Mutating a minibinder against an acyl carrier protein

The target is an acyl carrier protein from Rhodospirillales.

Target sequence: MVQKTKAAETPELSQEDIQKIKKIIIERVWVDENEIIPEASLKDDLDFDSLDFIELIMVLEKDFRIHIDNEEMEDIQTVADLYEAVSIRLAQK

Starting binder sequence: SEEEDFLKLLIERALEIDDPELLIAAKEYVIDFYRYRRKHGDEDDEDDEDYDEDLEEIFEFMPDEIRELFERLIDKIEEMKSR

Here is the predicted structure of the unmutated complex.
């Protein structure tokens, strides 16, 4: 994909932050931690409905003290997308 | 309260996103949130007050700021139905 050329600016989440995000996901939906893999679709694989997704974003915004724009939320479909969005916003703080 | 601050943000976010299913879900969440708080004391779940819940009473129980946002949420949902 053309967008992968920006991978040189790959923000990194600590393992602690990744585990914190996984814990928040588990608290919202009925899944095992081993299902929370980067390729998993939040809606299709992890069973998020639209309210679950918005709550997840808002909890992450609160816990990490970041803001994720509504337009950026449209681009968050997988766990990897979620990690990237959080990582980018943490780097901009 | 912090829970009400979160609820306010949830309503505002739903209004901004303007997705029909999200707006309806947010509406039901707000109603359930205040239905629970109005009943008070979750250990009194045997009070039989679930049958006499008046939506107007729940609405009047809401703090003014939340009620205003909830009204906007309702207006938005009604606007979508008329399209």
């Amino acid at each position: 994909m053309v967008q992968k050329t920006k991978a040189a600016e790959t923000p990194e989440l600590s393992q602690e932050d990744i585990q914190k995000i996984k814990k928040i996901i588990i608290e919202r939906v009925w899944v095992d931690e081993n299902e929370i893999i980067p390729e998993a679709s939040l809606k299709d694989d992890l069973d998020f409905d639209s309210l679950d997704f918005i709550e997840l974003i808002m909890v992450l915004e609160k816990d990490f003290r970041i803001h994720i724009d509504n337009e950026e939320m449209e681009d968050i479909q997988t766990v990897a997308d979620l990690y990237e969005a959080v990582s980018i916003r943490l780097a901009q703080k | 309260s912090e829970e009400e601050d979160f609820l306010k943000l949830l309503i505002e976010r739903a209004l901004e996103i303007d997705d029909p299913e999200l707006l309806i879900a947010a509406k039901e969440y707000v109603i359930d949130f205040y239905r629970y708080r109005r009943k008070h004391g979750d250990e009194d779940d045997e009070d039989d007050e679930d049958y006499d819940e008046d939506l107007e009473e729940i609405f009047e129980f809401m703090p003014d700021e939340i009620r205003e946002l909830f009204e906007r949420l309702i207006d938005k949902i009604e606007e979508m139905k008329s399209r």

Every structure and binding outcome described here is a computational prediction rather than a measurement.

Design 1. The mutations F6W and E16S lie in binder helix 1, where F6 rests against target M58 and V59, and E16 hydrogen-bonds to target N70. The binder bearing both is predicted to engage the target more tightly than the starting sequence, and becomes the parent sequence. Both positions keep their partners. Tryptophan may cover the hydrophobic patch better, and serine removes a negative charge near an acidic target; either could account for the gain.

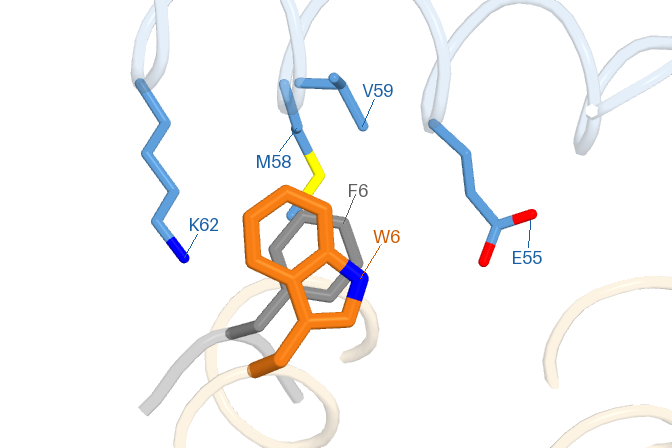
F6W beside target E55, M58, V59 and K62, with the old side chain gray, the new one orange and target residues blue. Each close-up shows one of several predicted models, with close polar atoms joined by dashes; some don't hold up in repeat predictions, and the text doesn't count them.

Design 2. L9F and R13I also fall in helix 1. Binder L9 only grazes target M58, whereas R13 touches target I54, M58 and M73, forms a salt bridge with E61, and hydrogen-bonds to N70 and the I68 backbone. The predicted binding outcome, relative to the parent sequence, is a large loss. No reliable complex emerges, plausibly because isoleucine can make none of arginine's polar bonds.

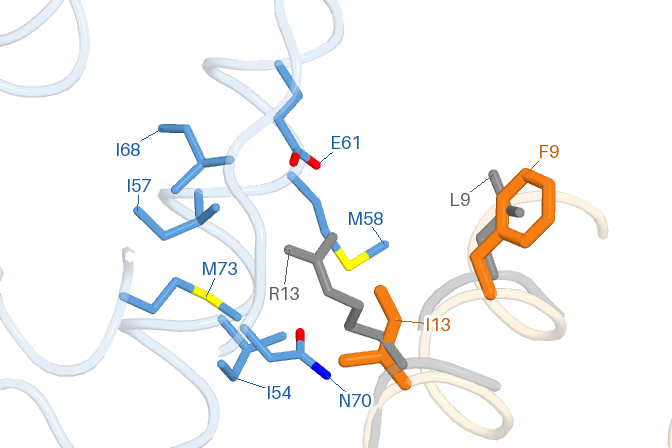
R13I and L9F overlaid on the parent pose, near target M58, E61 and N70.

Design 3. R13K shortens the binder's partner for target E61, and L22V alters a helix 2 residue touching target S50, L51 and I54. The modelled complex binds far less tightly than that of the parent sequence. K13 keeps the salt bridge and backbone bond but loses M58 and N70, and V22 reaches only I54. Binder I17 also leaves N70, although the S16 backbone gains a bond to it. Conserving charge and hydrophobicity is apparently not enough.

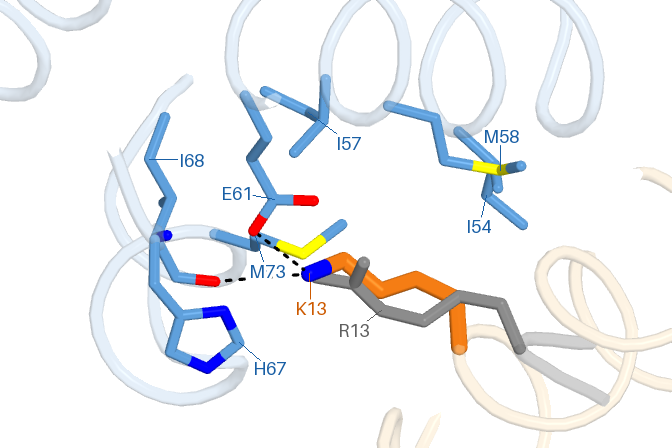
R13K beside target I54, E61, I68 and M73.

Design 4. W6F restores phenylalanine against target M58 and V59, while L9G removes a side chain at the edge of M58. In silico, the pair should lower affinity for the target. F6 keeps both partners and adds E55, but binder R13 loses target M58 and binder I17 loses target M73. The smaller ring or glycine's tendency to loosen a helix could be responsible.

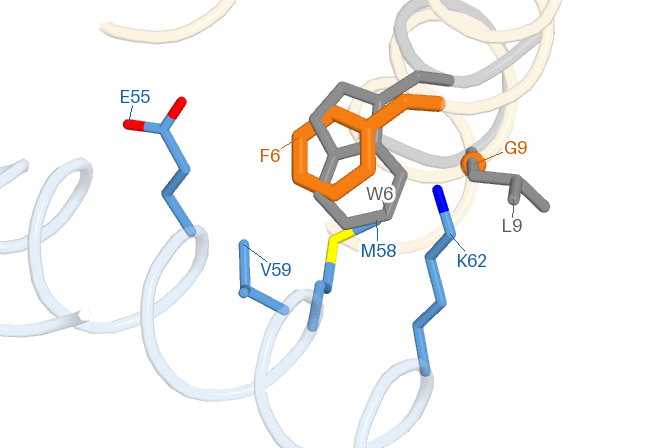
W6F and L9G near target E55, M58 and V59.

Design 5. R13D reverses the charge facing target E61, and E21Y changes a helix 2 residue that brushes target S50. The expected effect on affinity is strongly detrimental. The model finds no convincing arrangement for the complex. Aspartate is short and would probably repel E61.

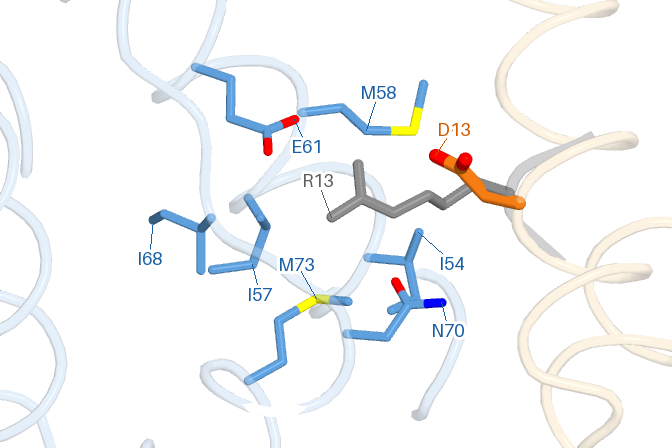
R13D overlaid on the parent pose, near target E61, I68 and N70.

Design 6. R13M replaces the arginine bonded to target E61, I68 and N70, and L22F enlarges the leucine against target S50, L51 and I54. The binder's predicted hold on the target is much looser, and its placement is uncertain. Methionine mimics arginine's hydrocarbon stem but lacks its charged tip, and phenylalanine may crowd the space that leucine fills.

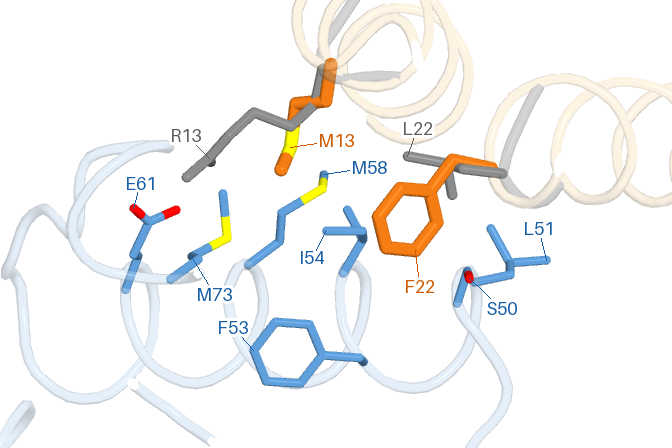
R13M and L22F overlaid on the parent pose, near target L51, I54 and E61.

Design 7. R13V and E21N alter the binder's salt bridge to target E61 and its glancing contact with target S50. This binder is predicted to engage the target far less tightly than the parent sequence. It has no dependable pose. Valine, short and nonpolar, is the likelier cause, since E21 has little contact to lose.

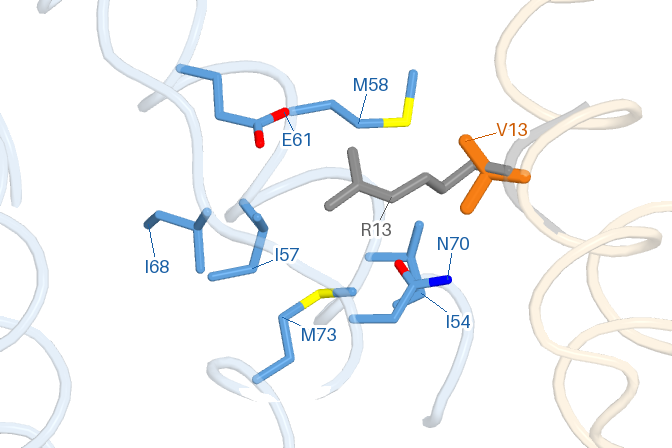
R13V overlaid on the parent pose, near target M58, E61 and N70.

Design 8. I17L changes a helix 1 residue nestled among target I54, N70 and M73, and Y29L replaces a helix 2 ring lying against target L51. The computed outcome is a large loss against the parent sequence. L17 keeps its partners, but L29 leaves L51 and merely skims E55. Binder R13 loses target M58 and N70, while binder D19 and E21 gain hydrogen bonds to target S50. These new bonds seem not to offset the disturbance elsewhere.

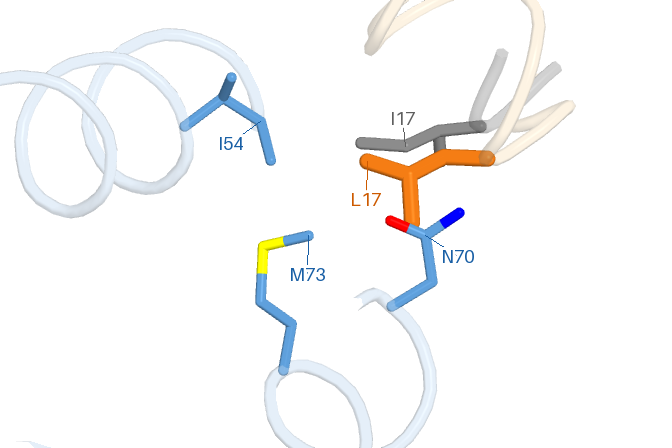
I17L among target I54, N70 and M73.

Design 9. L9A trims the binder residue bordering target M58, and L22M replaces the leucine on target S50, L51 and I54. The complex is predicted to bind less tightly than that of the parent sequence. A9 still grazes M58, but M22 loses L51, and binder I17 loses target N70. Flexible methionine may fit less snugly than branched leucine.

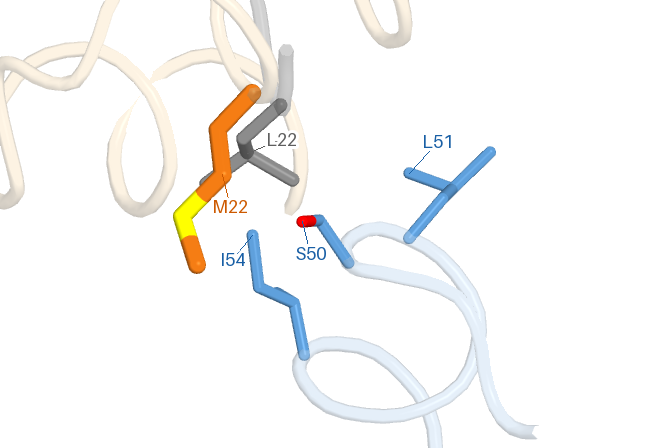
L22M beside target S50, L51 and I54.

Design 10. W6L removes the binder's ring from target M58 and V59, while A25W enlarges a helix 2 residue just within reach of target L51. In silico, these mutations should sharply lower affinity. The binder cannot be placed with confidence. Leucine may cover too little surface, or tryptophan may be too bulky at position 25.

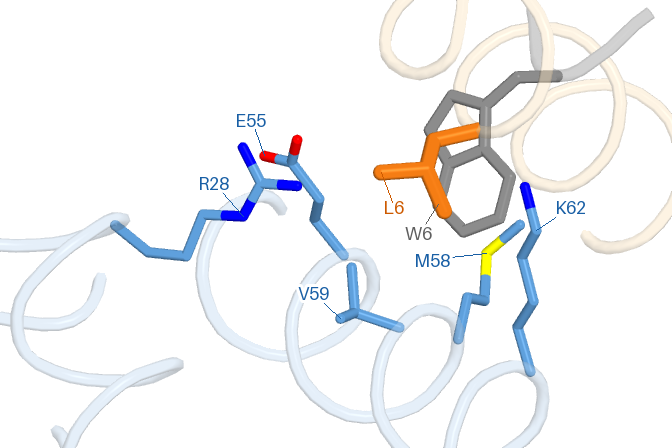
W6L near target E55, M58 and V59.

Design 11. L9A, at the margin of target M58, is now paired with Y29H, which changes the ring against target L51. The predicted effect on affinity is beneficial, and this design becomes the parent sequence. A9 and H29 keep the same partners, so the contacts do not explain the gain. Alanine is evidently tolerated at position 9, which casts suspicion on L22M in design 9.

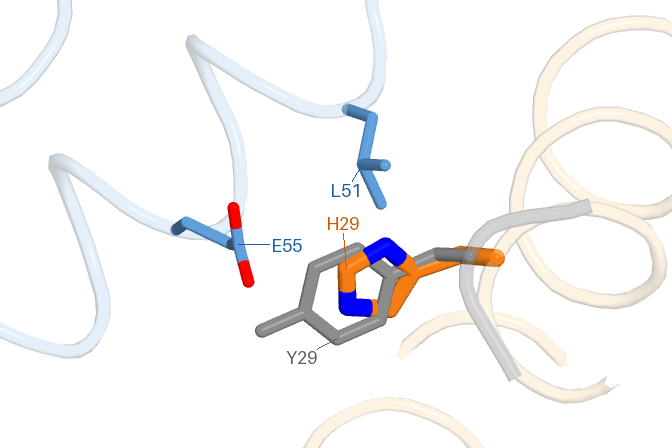
Y29H beside target L51 and E55.

Design 12. E21D and A25K lie in binder helix 2. In the current parent sequence, E21 has no lasting target contact and A25 only brushes target L51. The modelled hold on the target is tighter, and both mutations are carried forward. D21 hydrogen-bonds to target S50, and K25 lies against target D49 and L51. Shorter aspartate may position its carboxylate better, while lysine offers a hydrocarbon stem to L51 and a positive charge near D49.

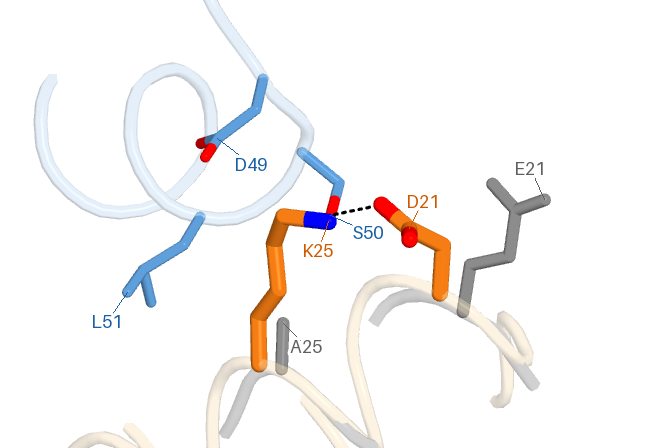
A25K and E21D beside target D49, S50 and L51.

Design 13. F70L and K76R sit in binder helix 4, where neither original residue has a steady target contact. The binder bearing them is predicted to engage the target more tightly than the parent sequence, which it replaces. The new residues also stay clear of the target. The contacts offer no explanation, though an effect on the binder's own fold is possible.

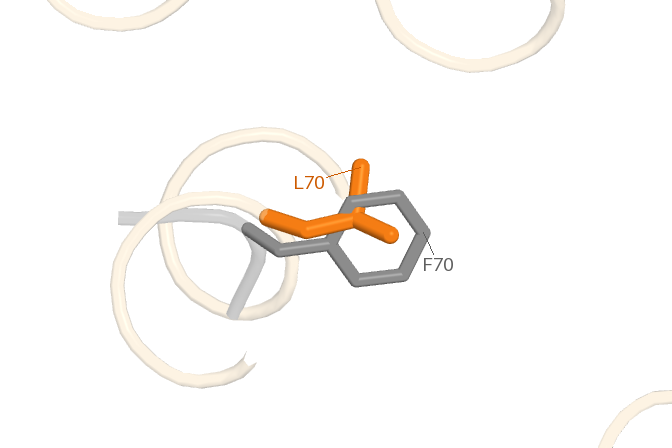
F70L, with no target residue close enough to be drawn.

Design 14. I24E in helix 2 and I74L in helix 4 change two more binder residues without stable target contacts. The predicted binding outcome is a wash, and the parent sequence is retained. Neither replacement engages the target, consistent with the lack of effect.

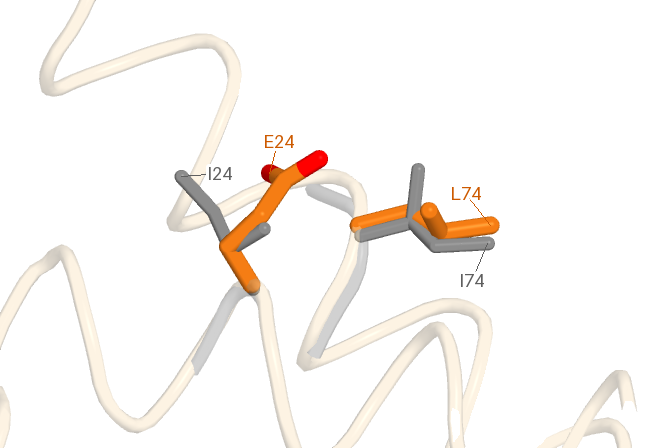
I24E and I74L, with no target residue close enough to be drawn.

Design 15. R13W and L22Y introduce large aromatic side chains. In the parent sequence, binder R13 bonds to target E61, I68 and N70, and binder L22 touches target S50 and I54. The computed complex binds far less tightly, and no credible pose is found. Tryptophan cannot form the salt bridge, and either ring may be hard to accommodate.

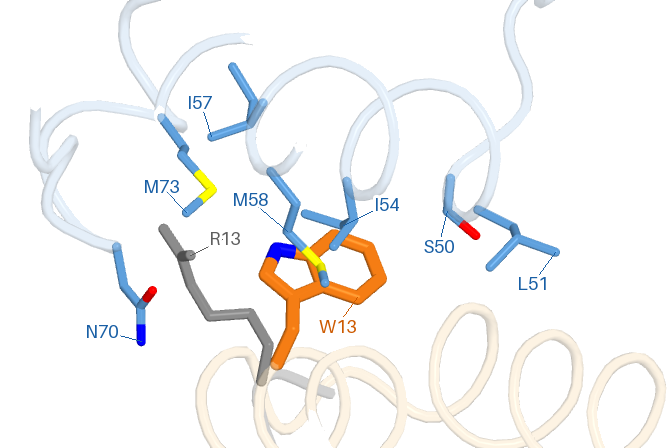
R13W overlaid on the parent pose, near target I54, M58, N70 and M73.

Design 16. R13W, again replacing the partner of target E61, is combined with W6M. Binder W6 now hydrogen-bonds to target E55 as well as resting on E55, M58 and V59. In silico, the pair should greatly lower affinity. The binding geometry is unresolved. Methionine lacks the indole's broad face and hydrogen-bond donor, so helix 1 probably loses two anchors together.

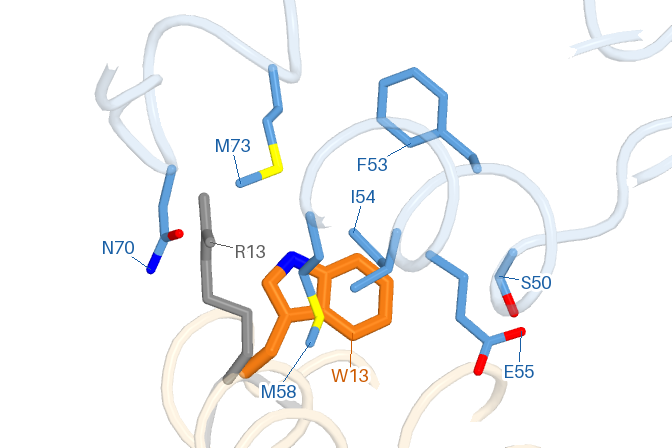
R13W overlaid on the parent pose, near target I54, E55 and M58.

Design 17. R13I removes the arginine bonded to target E61, I68 and N70, and L22V shortens the leucine on target S50 and I54. The expected effect on affinity is severely detrimental. The binder adopts a different pose, with I13 against target L51, I54 and E55, and V22 against target M58 and K62. This suggests that the original residues help set the binder's orientation.

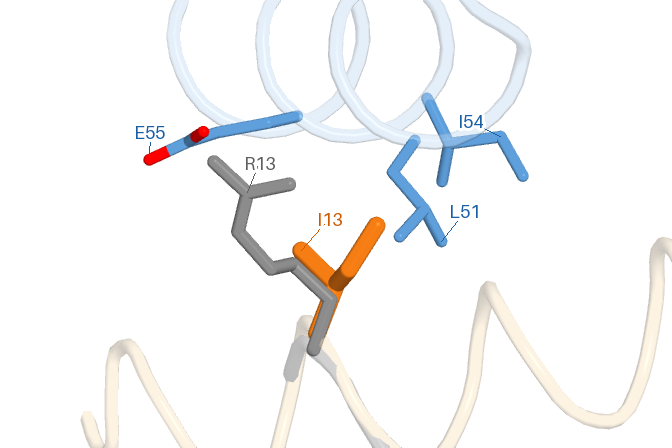
R13I near target L51, I54 and E55, with the parent binder overlaid on the new pose.

Design 18. R13Q neutralizes the binder residue paired with target E61, and L22R puts a charge where leucine meets target S50 and I54. The predicted hold is much looser than that of the parent sequence. No trustworthy complex forms in the model. Glutamine can hydrogen-bond but lacks arginine's reach and charge, and R22 probably suits hydrophobic I54 poorly.

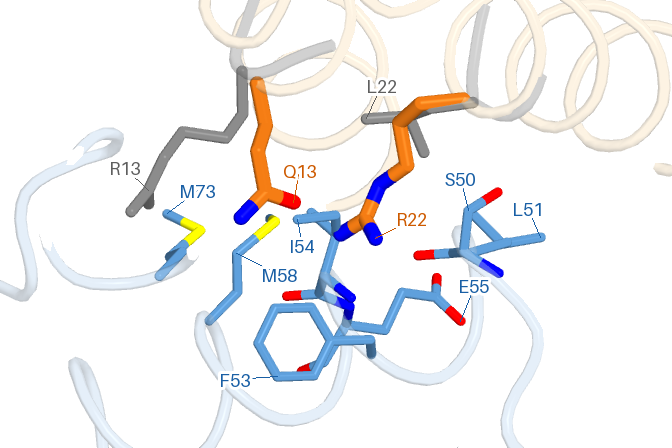
R13Q and L22R overlaid on the parent pose, near target S50, L51, I54 and M58.

Design 19. L10F enlarges a helix 1 residue touching target L51 and M58, and L22I moves the branch point of the side chain on target S50 and I54. This binder is predicted to engage the target far less tightly than the parent sequence. I22 keeps its partners and F10 adds I54 and E55, but binder W6 loses target E55 and binder D21 loses its bond to target S50. The larger ring may gain contacts by displacing its neighbours.

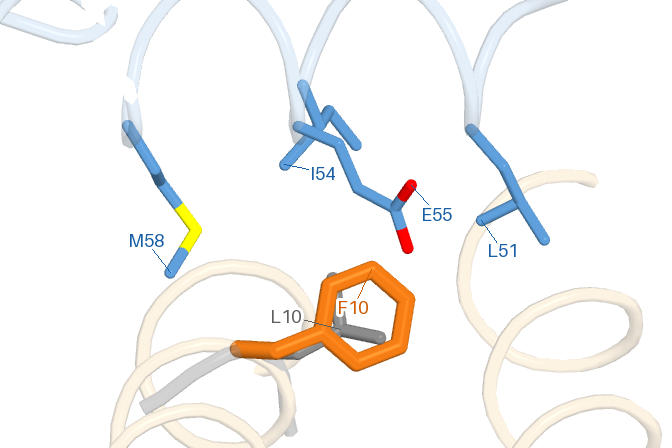
L10F among target L51, I54, E55 and M58.

The best design overall is design 13, which carries F6W, L9A, E16S, E21D, A25K, Y29H, F70L and K76R. It has a confidently modelled interface and is predicted to bind far more tightly than the starting binder.

Final binder sequence: SEEEDWLKALIERALSIDDPDLLIKAKEHVIDFYRYRRKHGDEDDEDDEDYDEDLEEIFEFMPDEIRELLERLIDRIEEMKSR

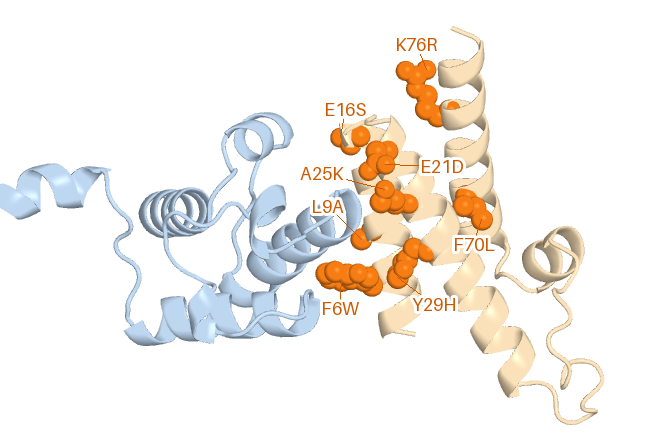
The final complex, with the target pale blue, the binder pale orange and the mutated side chains as orange spheres.

The predictions favor a binder that covers the target's hydrophobic L51, I54, M58, V59 and M73 while bonding to the polar groups around them. On binder helix 1, they favor tryptophan at 6 for target E55, M58 and V59, medium-sized aliphatic residues at 10 and 17, and serine at 16 for target N70. Above all, they favor arginine at 13, whose long, charged side chain reaches target E61, N70 and the I68 backbone. On helix 2, they favor aspartate at 21 for target S50, leucine at 22 for S50 and I54, lysine at 25 for D49 and L51, and histidine at 29 for L51.

The predictions disfavor replacing binder R13 or L22, even conservatively, and designs that shrink W6 or add aromatic bulk at 10 or 25 also fare poorly. Because every mutation is tested in a pair, these preferences for individual positions remain inferences.